# Tuning a minibinder against a polyketide cyclase

The target is a polyketide cyclase from Desulfovibrionaceae, or possibly one domain of it: MVQFDLVTLWRIGSGLTEVWDAITRPASWPQWWRGLEVAEELDRGRADGIGNRQRFQWKGALPYRLTTELTIRRIDPLSMIQGEASGDVTGTGTWRFACADGITLVHHEWRVRATAPRLKFLASVARPLVCWNHGRIMAWGAQGLARHLGATCLRVERRTTA

The starting binder has 90 residues: MEKEPEYAYWSKKKKEFVELDEDDMDLLIESVKELLKLFDKYGLEELKDKDDFYEYMSKTKVGKKMIKKGFQKGDSFYLGDEDPFNALGY

A model of the two together, with the target as the first chain:
């Protein structure tokens, strides 16, 4: 059962290839993604990237750290990357990409449930703040990515689904 | 939309959205610190029957400041860029 289904849309004034390359190189994310404290490759996976497993430690606006691992399961070059999430949460994270009129649209879906006891507690008693914290982290990512690429972050949109 | 309220809660008492400013958000963030201290002190099982954010928040000094500013049990938070009225419609 999915406890969170959080969707974020970024509009980045940079080309599809540049945005794709930045997002598909998570070892470099700490250079531009505010709040990402640790990015560590645990398993290189296959040459095509399937099975690549990364550990991330996040510090958002709320006073706790979140440790997640993403194992890549599907890749459609320049279009989509999906991974299984584990660690403090369990579920999936999906990046989708499109380009229109010189603007790259990045759609990210975070479909997870909390497994860490402190996060389960907060999800129960303060769910809106947990969702908000995710949104802050994603907004920082859009802003950092645009800055990293020398581009304008045109818009960050969020949607919470049931 | 640059003019949309950044953060708000729906006040059942006032029957309107009440905008949350930077000080209000700081109070909410501090309330999470106190909630986590309560979790650490009492464990999950001792708090099992008190899973309402309002109930836990009311036990904290910071949370009491938030209640004093008008937050009541059952009020809903809208913490995003979208118009809260439209978000409620779907």
């Amino acid at each position: 059962m999915v406890q969170f289904d959080l969707v974020t849309l970024w509009r980045i004034g940079s080309g599809l290839t540049e945005v794709w390359d930045a997002i598909t190189r998570p070892a470099s994310w700490p250079q531009w993604w505010r709040g990402l404290e640790v990015a560590e490759e645990l398993d290189r996976g296959r040459a095509d990237g399937i099975g690549n497993r990364q550990r991330f430690q996040w510090k958002g606006a709320l006073p706790y750290r979140l440790t997640t691992e993403l194992t890549i399961r599907r890749i459609d070059p320049l279009s989509m990357i999906q991974g299984e999430a584990s660690g403090d949460v369990t579920g999936t994270g999906t990046w989708r990409f499109a380009c229109a009129d010189g603007i790259t649209l990045v759609h990210h879906e975070w479909r997870v449930r909390a497994t860490a006891p402190r996060l389960k507690f907060l999800a129960s008693v303060a769910r809106p703040l947990v969702c908000w914290n995710h949104g802050r982290i994603m907004a920082w990512g859009a802003q950092g990515l645009a800055r990293h690429l020398g581009a304008t972050c045109l818009r960050v949109e969020r949607r919470t689904t049931a | 939309m640059e003019k949309e309220p950044e953060y708000a809660y729906w006040s059942k008492k006032k029957k309107e959205f009440v905008e949350l400013d930077e000080d209000d958000m700081d109070l909410l963030i501090e309330s999470v610190k106190e909630l986590l201290k309560l979790f650490d002190k009492y464990g999950l099982e001792e708090l099992k029957d008190k899973d309402d954010f309002y109930e836990y928040m009311s036990k904290t000094k910071v949370g009491k400041k938030m209640i004093k500013k008008g937050f009541q049990k059952g009020d809903s938070f809208y913490l995003g860029d979208e118009d809260p009225f439209n978000a409620l419609g779907y």

The site is mostly hydrophobic. The target's Pro117, Arg118, Phe121, Leu122, Val125, Pro128, Leu129 and Trp132 lie in helices, beside a loop carrying Leu62, Pro63 and Tyr64. The binder lays its first helix across this surface, supported by two other helices and its strands.

Each candidate is compared with the reference, the best design so far, and every mutation is in the binder. All structures and outcomes here are computed, not measured.

1. V32F/K33I changes two neighbors in the first helix. Val32 rests against the target's Leu62, Pro63 and Leu122, and Lys33 against its Pro63. The calculation strongly disfavors the pair and cannot place the binder reliably. Phenylalanine may be too large for the valine's space.

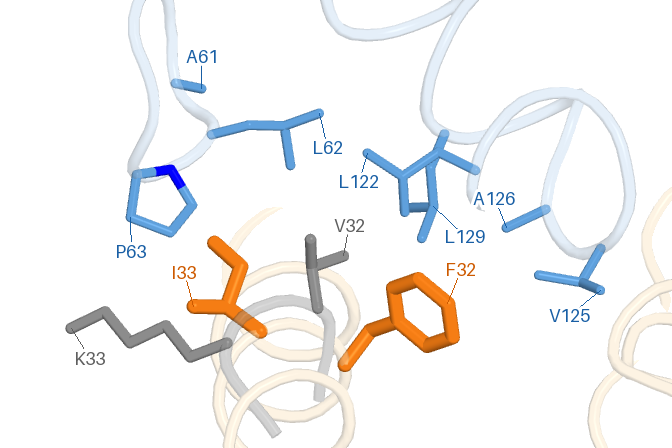
V32F/K33I near the target's Leu62, Pro63 and Leu122, with old side chains gray, new ones orange and target residues blue. The close-ups each come from a single predicted structure, whose polar contacts are dashed; the discussion ignores those that don't recur across predictions.

2. V32W/L36I alters the same valine along with Leu36, which touches the target's Tyr64, Arg118 and Leu122. This candidate is heavily disfavored, and its position is uncertain. Crowding at 32 is again plausible, though the isoleucine could contribute.

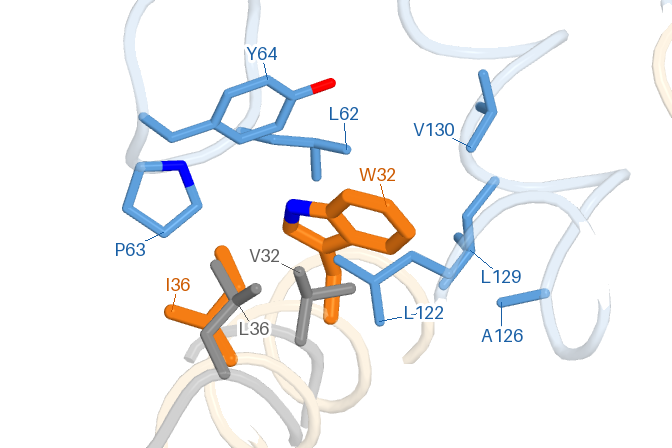
V32W/L36I beside the target's Leu62, Pro63, Tyr64 and Leu122.

3. K33I/F77M replaces the lysine on the target's Pro63 and a third-strand phenylalanine on its Pro128. The result is disfavored. With no dependable model of the complex, the loss of a ring against proline is only a possible cause.

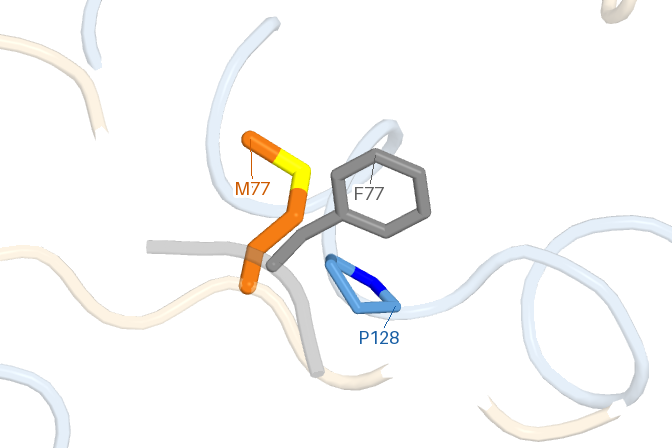
F77M, overlaid on the reference's pose, by the target's Pro128.

4. L35F/D83E changes first-helix Leu35, which meets the target's Phe121, and loop residue Asp83, which has no lasting contact. The calculation favors it, and it becomes the reference. The binder shifts: Phe35 lies on the target's Leu122, Val125 and Ala126, and Glu83 grazes its Pro128. Binder Leu28 leaves the target's Leu129, while binder Phe85 gains Ala126, Pro128 and Leu129. That added nonpolar packing may explain the gain.

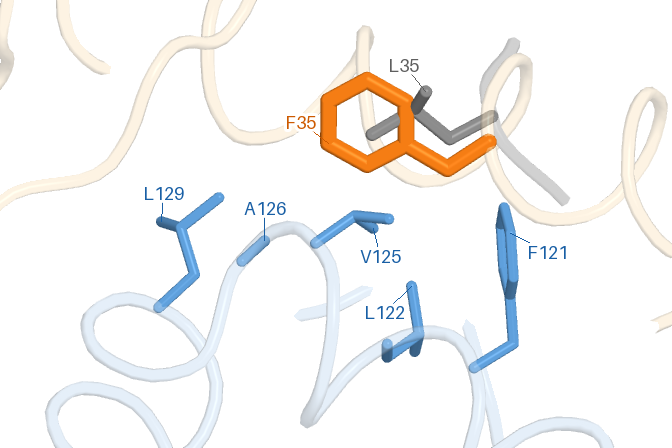
L35F among the target's Phe121, Leu122, Val125 and Ala126.

5. F39L/L79N replaces first-helix Phe39, which covers the target's Pro117, Arg118 and Phe121, and third-strand Leu79, which covers its Pro128, Leu129 and Trp132. It is disfavored by a wide margin. Leu39 misses the target's Pro117 and Asn79 makes only glancing contacts, so two hydrophobic patches probably suffer together.

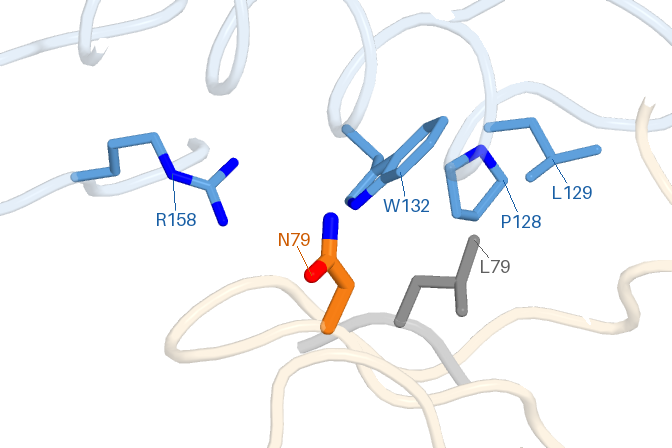
L79N near the target's Pro128, Leu129, Trp132 and Arg158.

6. V32E/L36M changes two binder residues that both touch the target's Tyr64 and Leu122. The calculation sharply disfavors it and settles on no clear arrangement. Burying a charge in the valine's nonpolar surroundings is the likeliest cost.

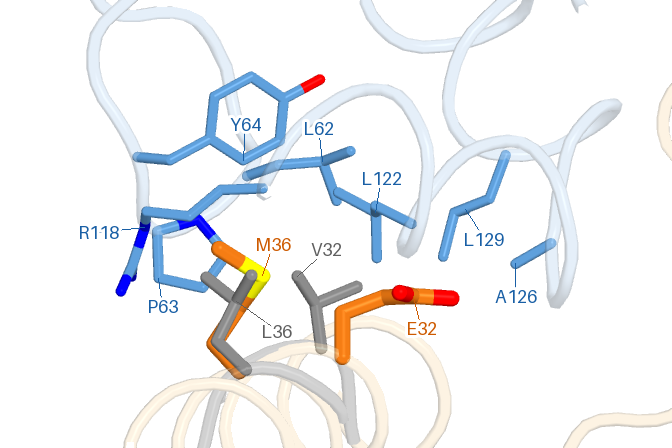
V32E/L36M by the target's Leu62, Tyr64, Arg118 and Leu122.

7. E6F/Y7L alters loop residue Glu6, which brushes the target's Arg158, and first-strand Tyr7, which hydrogen-bonds to its Trp132 and Arg158. The pair is disfavored. The binder moves, with Leu7 against the target's Pro128, Leu129 and Trp132 and Phe6 just reaching that tryptophan. The new packing may not compensate for the shift and the lost hydrogen bonds.

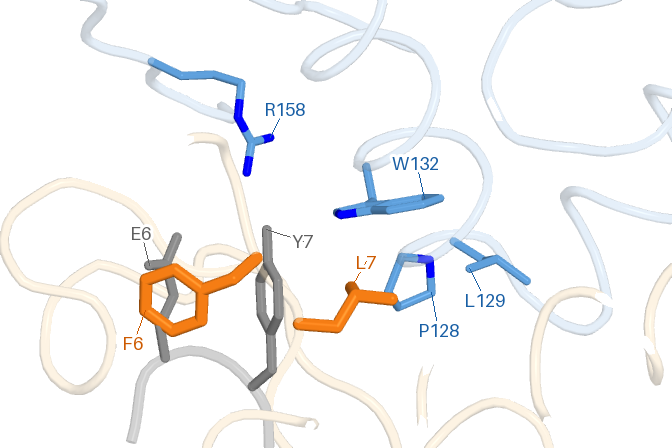
E6F/Y7L with the target's Pro128, Leu129, Trp132 and Arg158.

8. Y7Q/K33Y replaces the same tyrosine and the lysine on the target's Pro63. The calculation has no real preference, so the reference stays. Gln7 only skims the target's Trp132, and Tyr33 keeps the proline contact. Gains elsewhere, including a hydrogen bond from binder Glu82 to target Thr160, may offset the tyrosine's lost bonds.

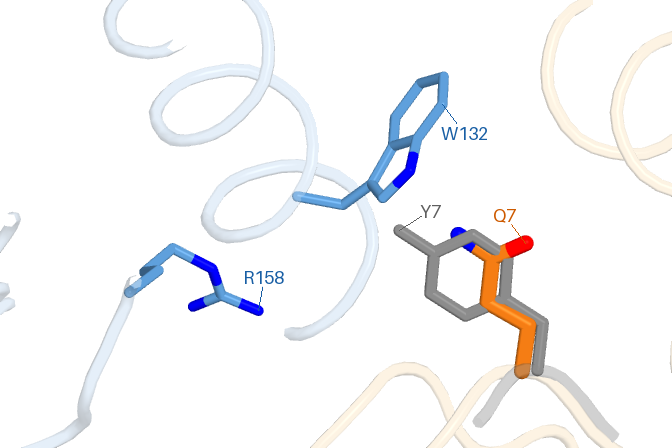
Y7Q beside the target's Trp132 and Arg158.

9. F39I/E83N changes the ring over the target's Pro117, Arg118 and Phe121 and the glutamate grazing its Pro128. This one is strongly disfavored, with no trustworthy placement. As in candidate 5, a smaller side chain at 39 may cover too little.

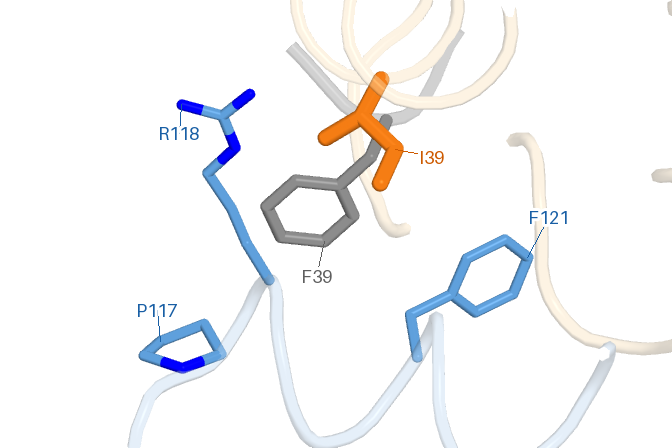
F39I facing the target's Pro117, Arg118 and Phe121.

10. K33W/L79M swaps the lysine on the target's Pro63 and the leucine on its Pro128, Leu129 and Trp132. It comes out about level and is not kept. Both new residues retain those partners, and the backbone of Met79 hydrogen-bonds to the target's Arg158. Methionine seems an adequate nonpolar substitute.

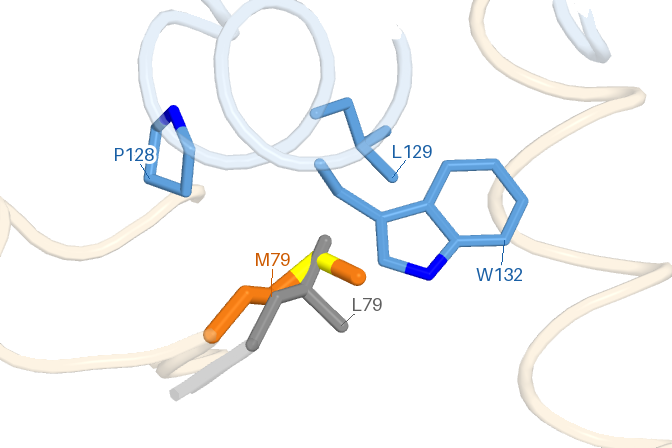
L79M against the target's Pro128, Leu129 and Trp132.

11. K33D/D52K reverses two charges, at the lysine touching the target's Pro63 and at third-helix Asp52, which has no stable contact. It is favored, and both mutations carry forward. Asp33 only brushes the proline and Lys52 finds no partner, while binder Phe35 gains target Phe121 and binder Glu82 bonds to target Thr160. The mutated residues' own contacts do not explain the result.

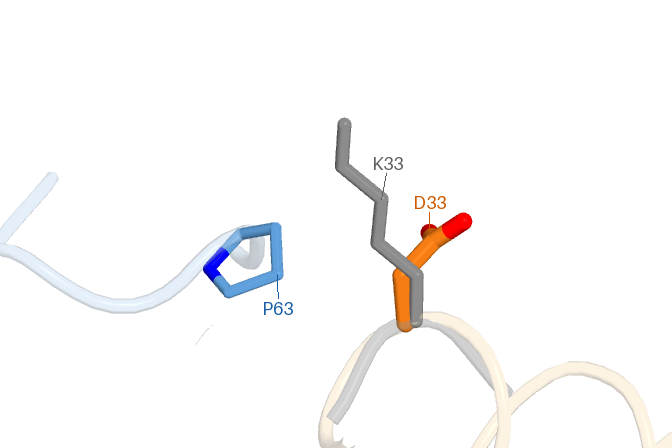
K33D next to the target's Pro63.

12. F35L/L36F exchanges adjacent side chains: Phe35 lies on the target's Phe121, Leu122 and Ala126, and Leu36 on its Tyr64, Arg118 and Leu122. The calculation favors the exchange, making it the new reference. Leu35 keeps the target's Phe121, and Phe36 inherits the old leucine's partners. A ring may fill the space beside the target's Tyr64 more fully, although neither mutation is tested alone.

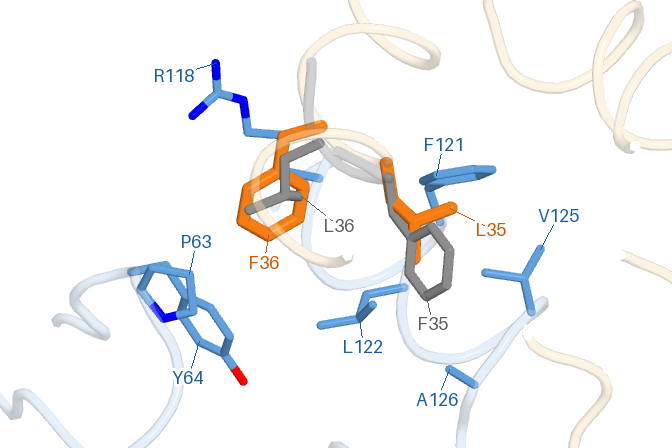
F35L/L36F among the target's Tyr64, Arg118, Phe121 and Leu122.

13. F39Q/L79M replaces the ring on the target's Pro117, Arg118 and Phe121 and the leucine now on its Leu129 and Trp132. The candidate is heavily disfavored. Gln39 retains only the target's Phe121, while Met79 keeps the leucine's partners. Since candidate 10 tolerates L79M, suspicion falls on position 39.

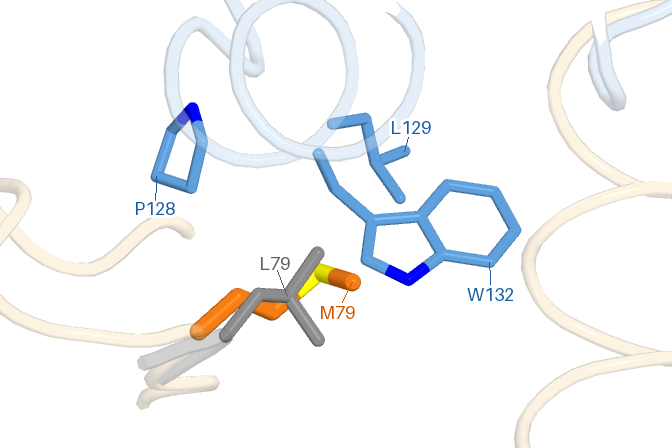
L79M near the target's Pro128, Leu129 and Trp132.

14. E83D/N86P alters a binder loop, where Glu83 now forms a salt bridge with the target's Arg127 and Asn86 lightly touches its Val125. The calculation disfavors the change. Asp83 loses the bridge, plausibly because it is shorter, and Pro86, which has no lasting contact, may constrain the loop.

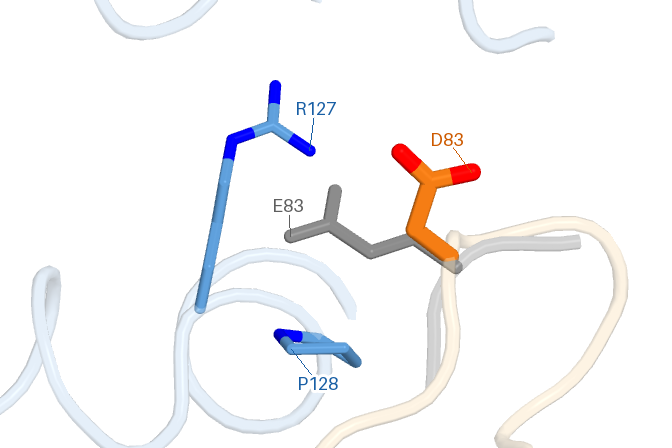
E83D by the target's Arg127 and Pro128.

15. L35Y/F85V changes the leucine on the target's Phe121 and the loop phenylalanine on its Ala126 and Pro128. It is disfavored. The binder shifts, Val85 falls out of contact and the Glu83 salt bridge disappears. Tyr35 finds the partners Phe35 has in candidate 4, which hints that losing the ring at 85 matters more.

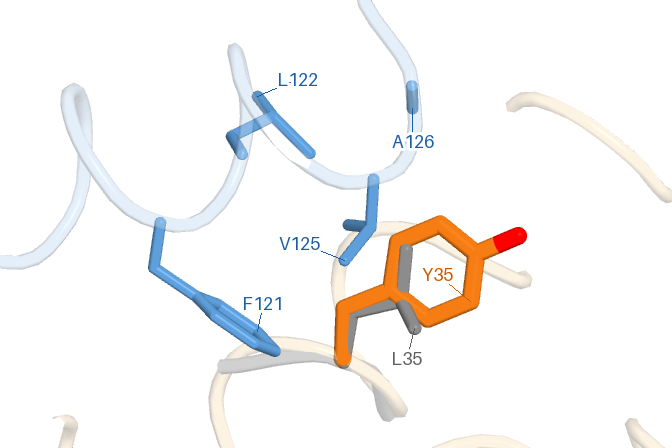
L35Y with the target's Phe121, Leu122, Val125 and Ala126.

16. L28M/L47R replaces first-helix Leu28, just within reach of the target's Leu129, and second-helix Leu47, which rests on its Phe121. The calculation strongly disfavors this pair. In a shifted complex, Met28 presses against the target's Leu129, but Arg47 has no steady partner. Trading a nonpolar contact for a charge at 47 is the likely problem.

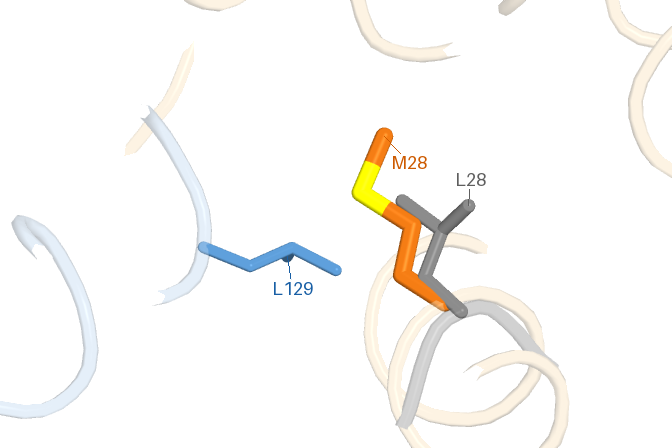
L28M beside the target's Leu129.

17. D33K/F36L restores two starting residues, replacing the aspartate now on the target's Pro63 and the ring on its Tyr64, Arg118 and Leu122. The reversion is disfavored. Both positions keep their partners, so the difference may lie in charge or closeness of fit.

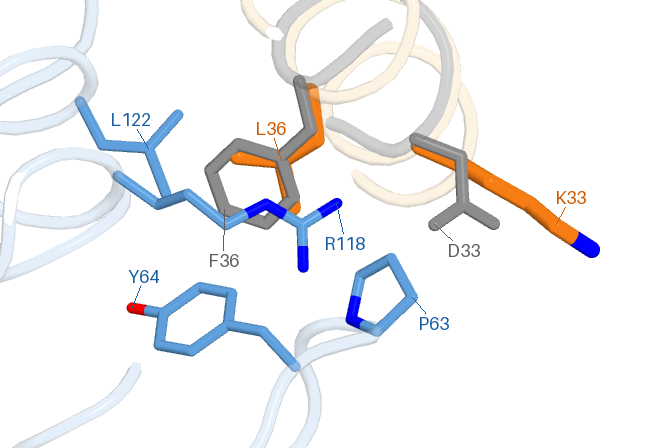
D33K/F36L near the target's Pro63, Tyr64, Arg118 and Leu122.

18. D33E/F39I lengthens the acid on the target's Pro63 and replaces the ring on its Pro117, Arg118 and Phe121. It is disfavored by a large margin. Glu33 holds its contact, but Ile39 misses the target's Pro117, binder Val32 loses Leu62 and Tyr64, and the Glu83 salt bridge breaks. Removing Phe39 again looks like the main cost.

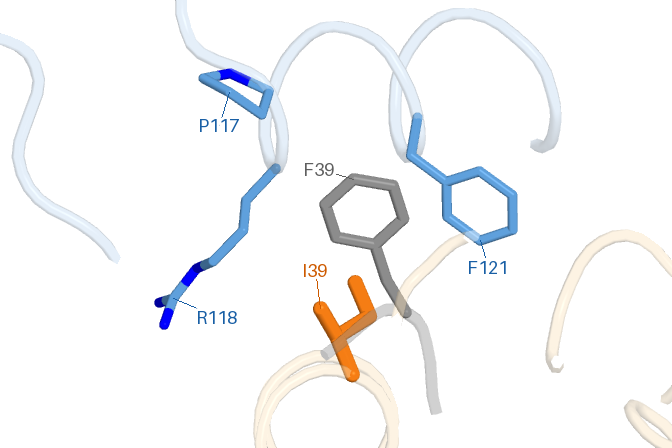
F39I against the target's Pro117, Arg118 and Phe121.

The best design is candidate 12, which carries K33D/L36F/D52K/D83E relative to the start. The calculation favors it strongly over that design and models its interface with confidence.

Its sequence is: MEKEPEYAYWSKKKKEFVELDEDDMDLLIESVDELFKLFDKYGLEELKDKDKFYEYMSKTKVGKKMIKKGFQKGDSFYLGDEEPFNALGY

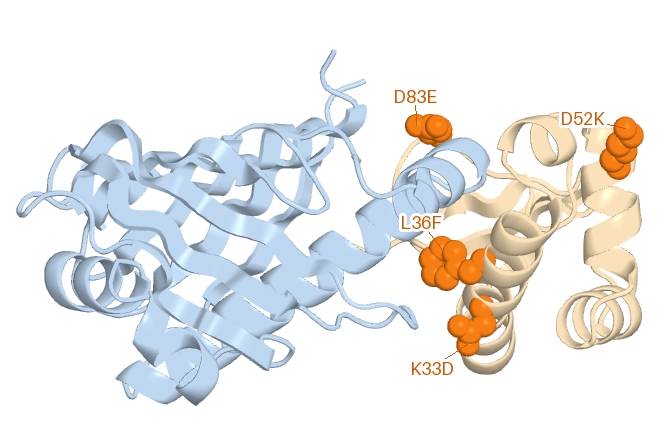
The final complex, with the target pale blue, the binder pale orange and side chains that differ from the start as orange spheres.

For this target, the predictions favor a helix with closely fitted hydrophobic side chains, though paired mutations make each position's role an inference. Small, nonpolar Val32 sits between the target's loop and its Leu122. Aromatic Phe36 meets the target's Tyr64 and Arg118, and Phe39 spans its Pro117, Arg118 and Phe121. Nonpolar binder residues at 35 and 47 also cover Phe121, and leucine or methionine at 79 covers the target's Leu129 and Trp132.

Around that core, the favored design sets Phe85 on the target's Ala126 and Pro128, and pairs binder Asp40 and Glu83 with target Arg118 and Arg127, respectively. Binder positions 7 and 33 allow some variation, with tyrosine and aspartate in the best design. The predictions argue against bulk or charge at 32, losing the ring at 39 or 85, a charge at 47, a small polar residue at 79 and a shorter side chain at 83.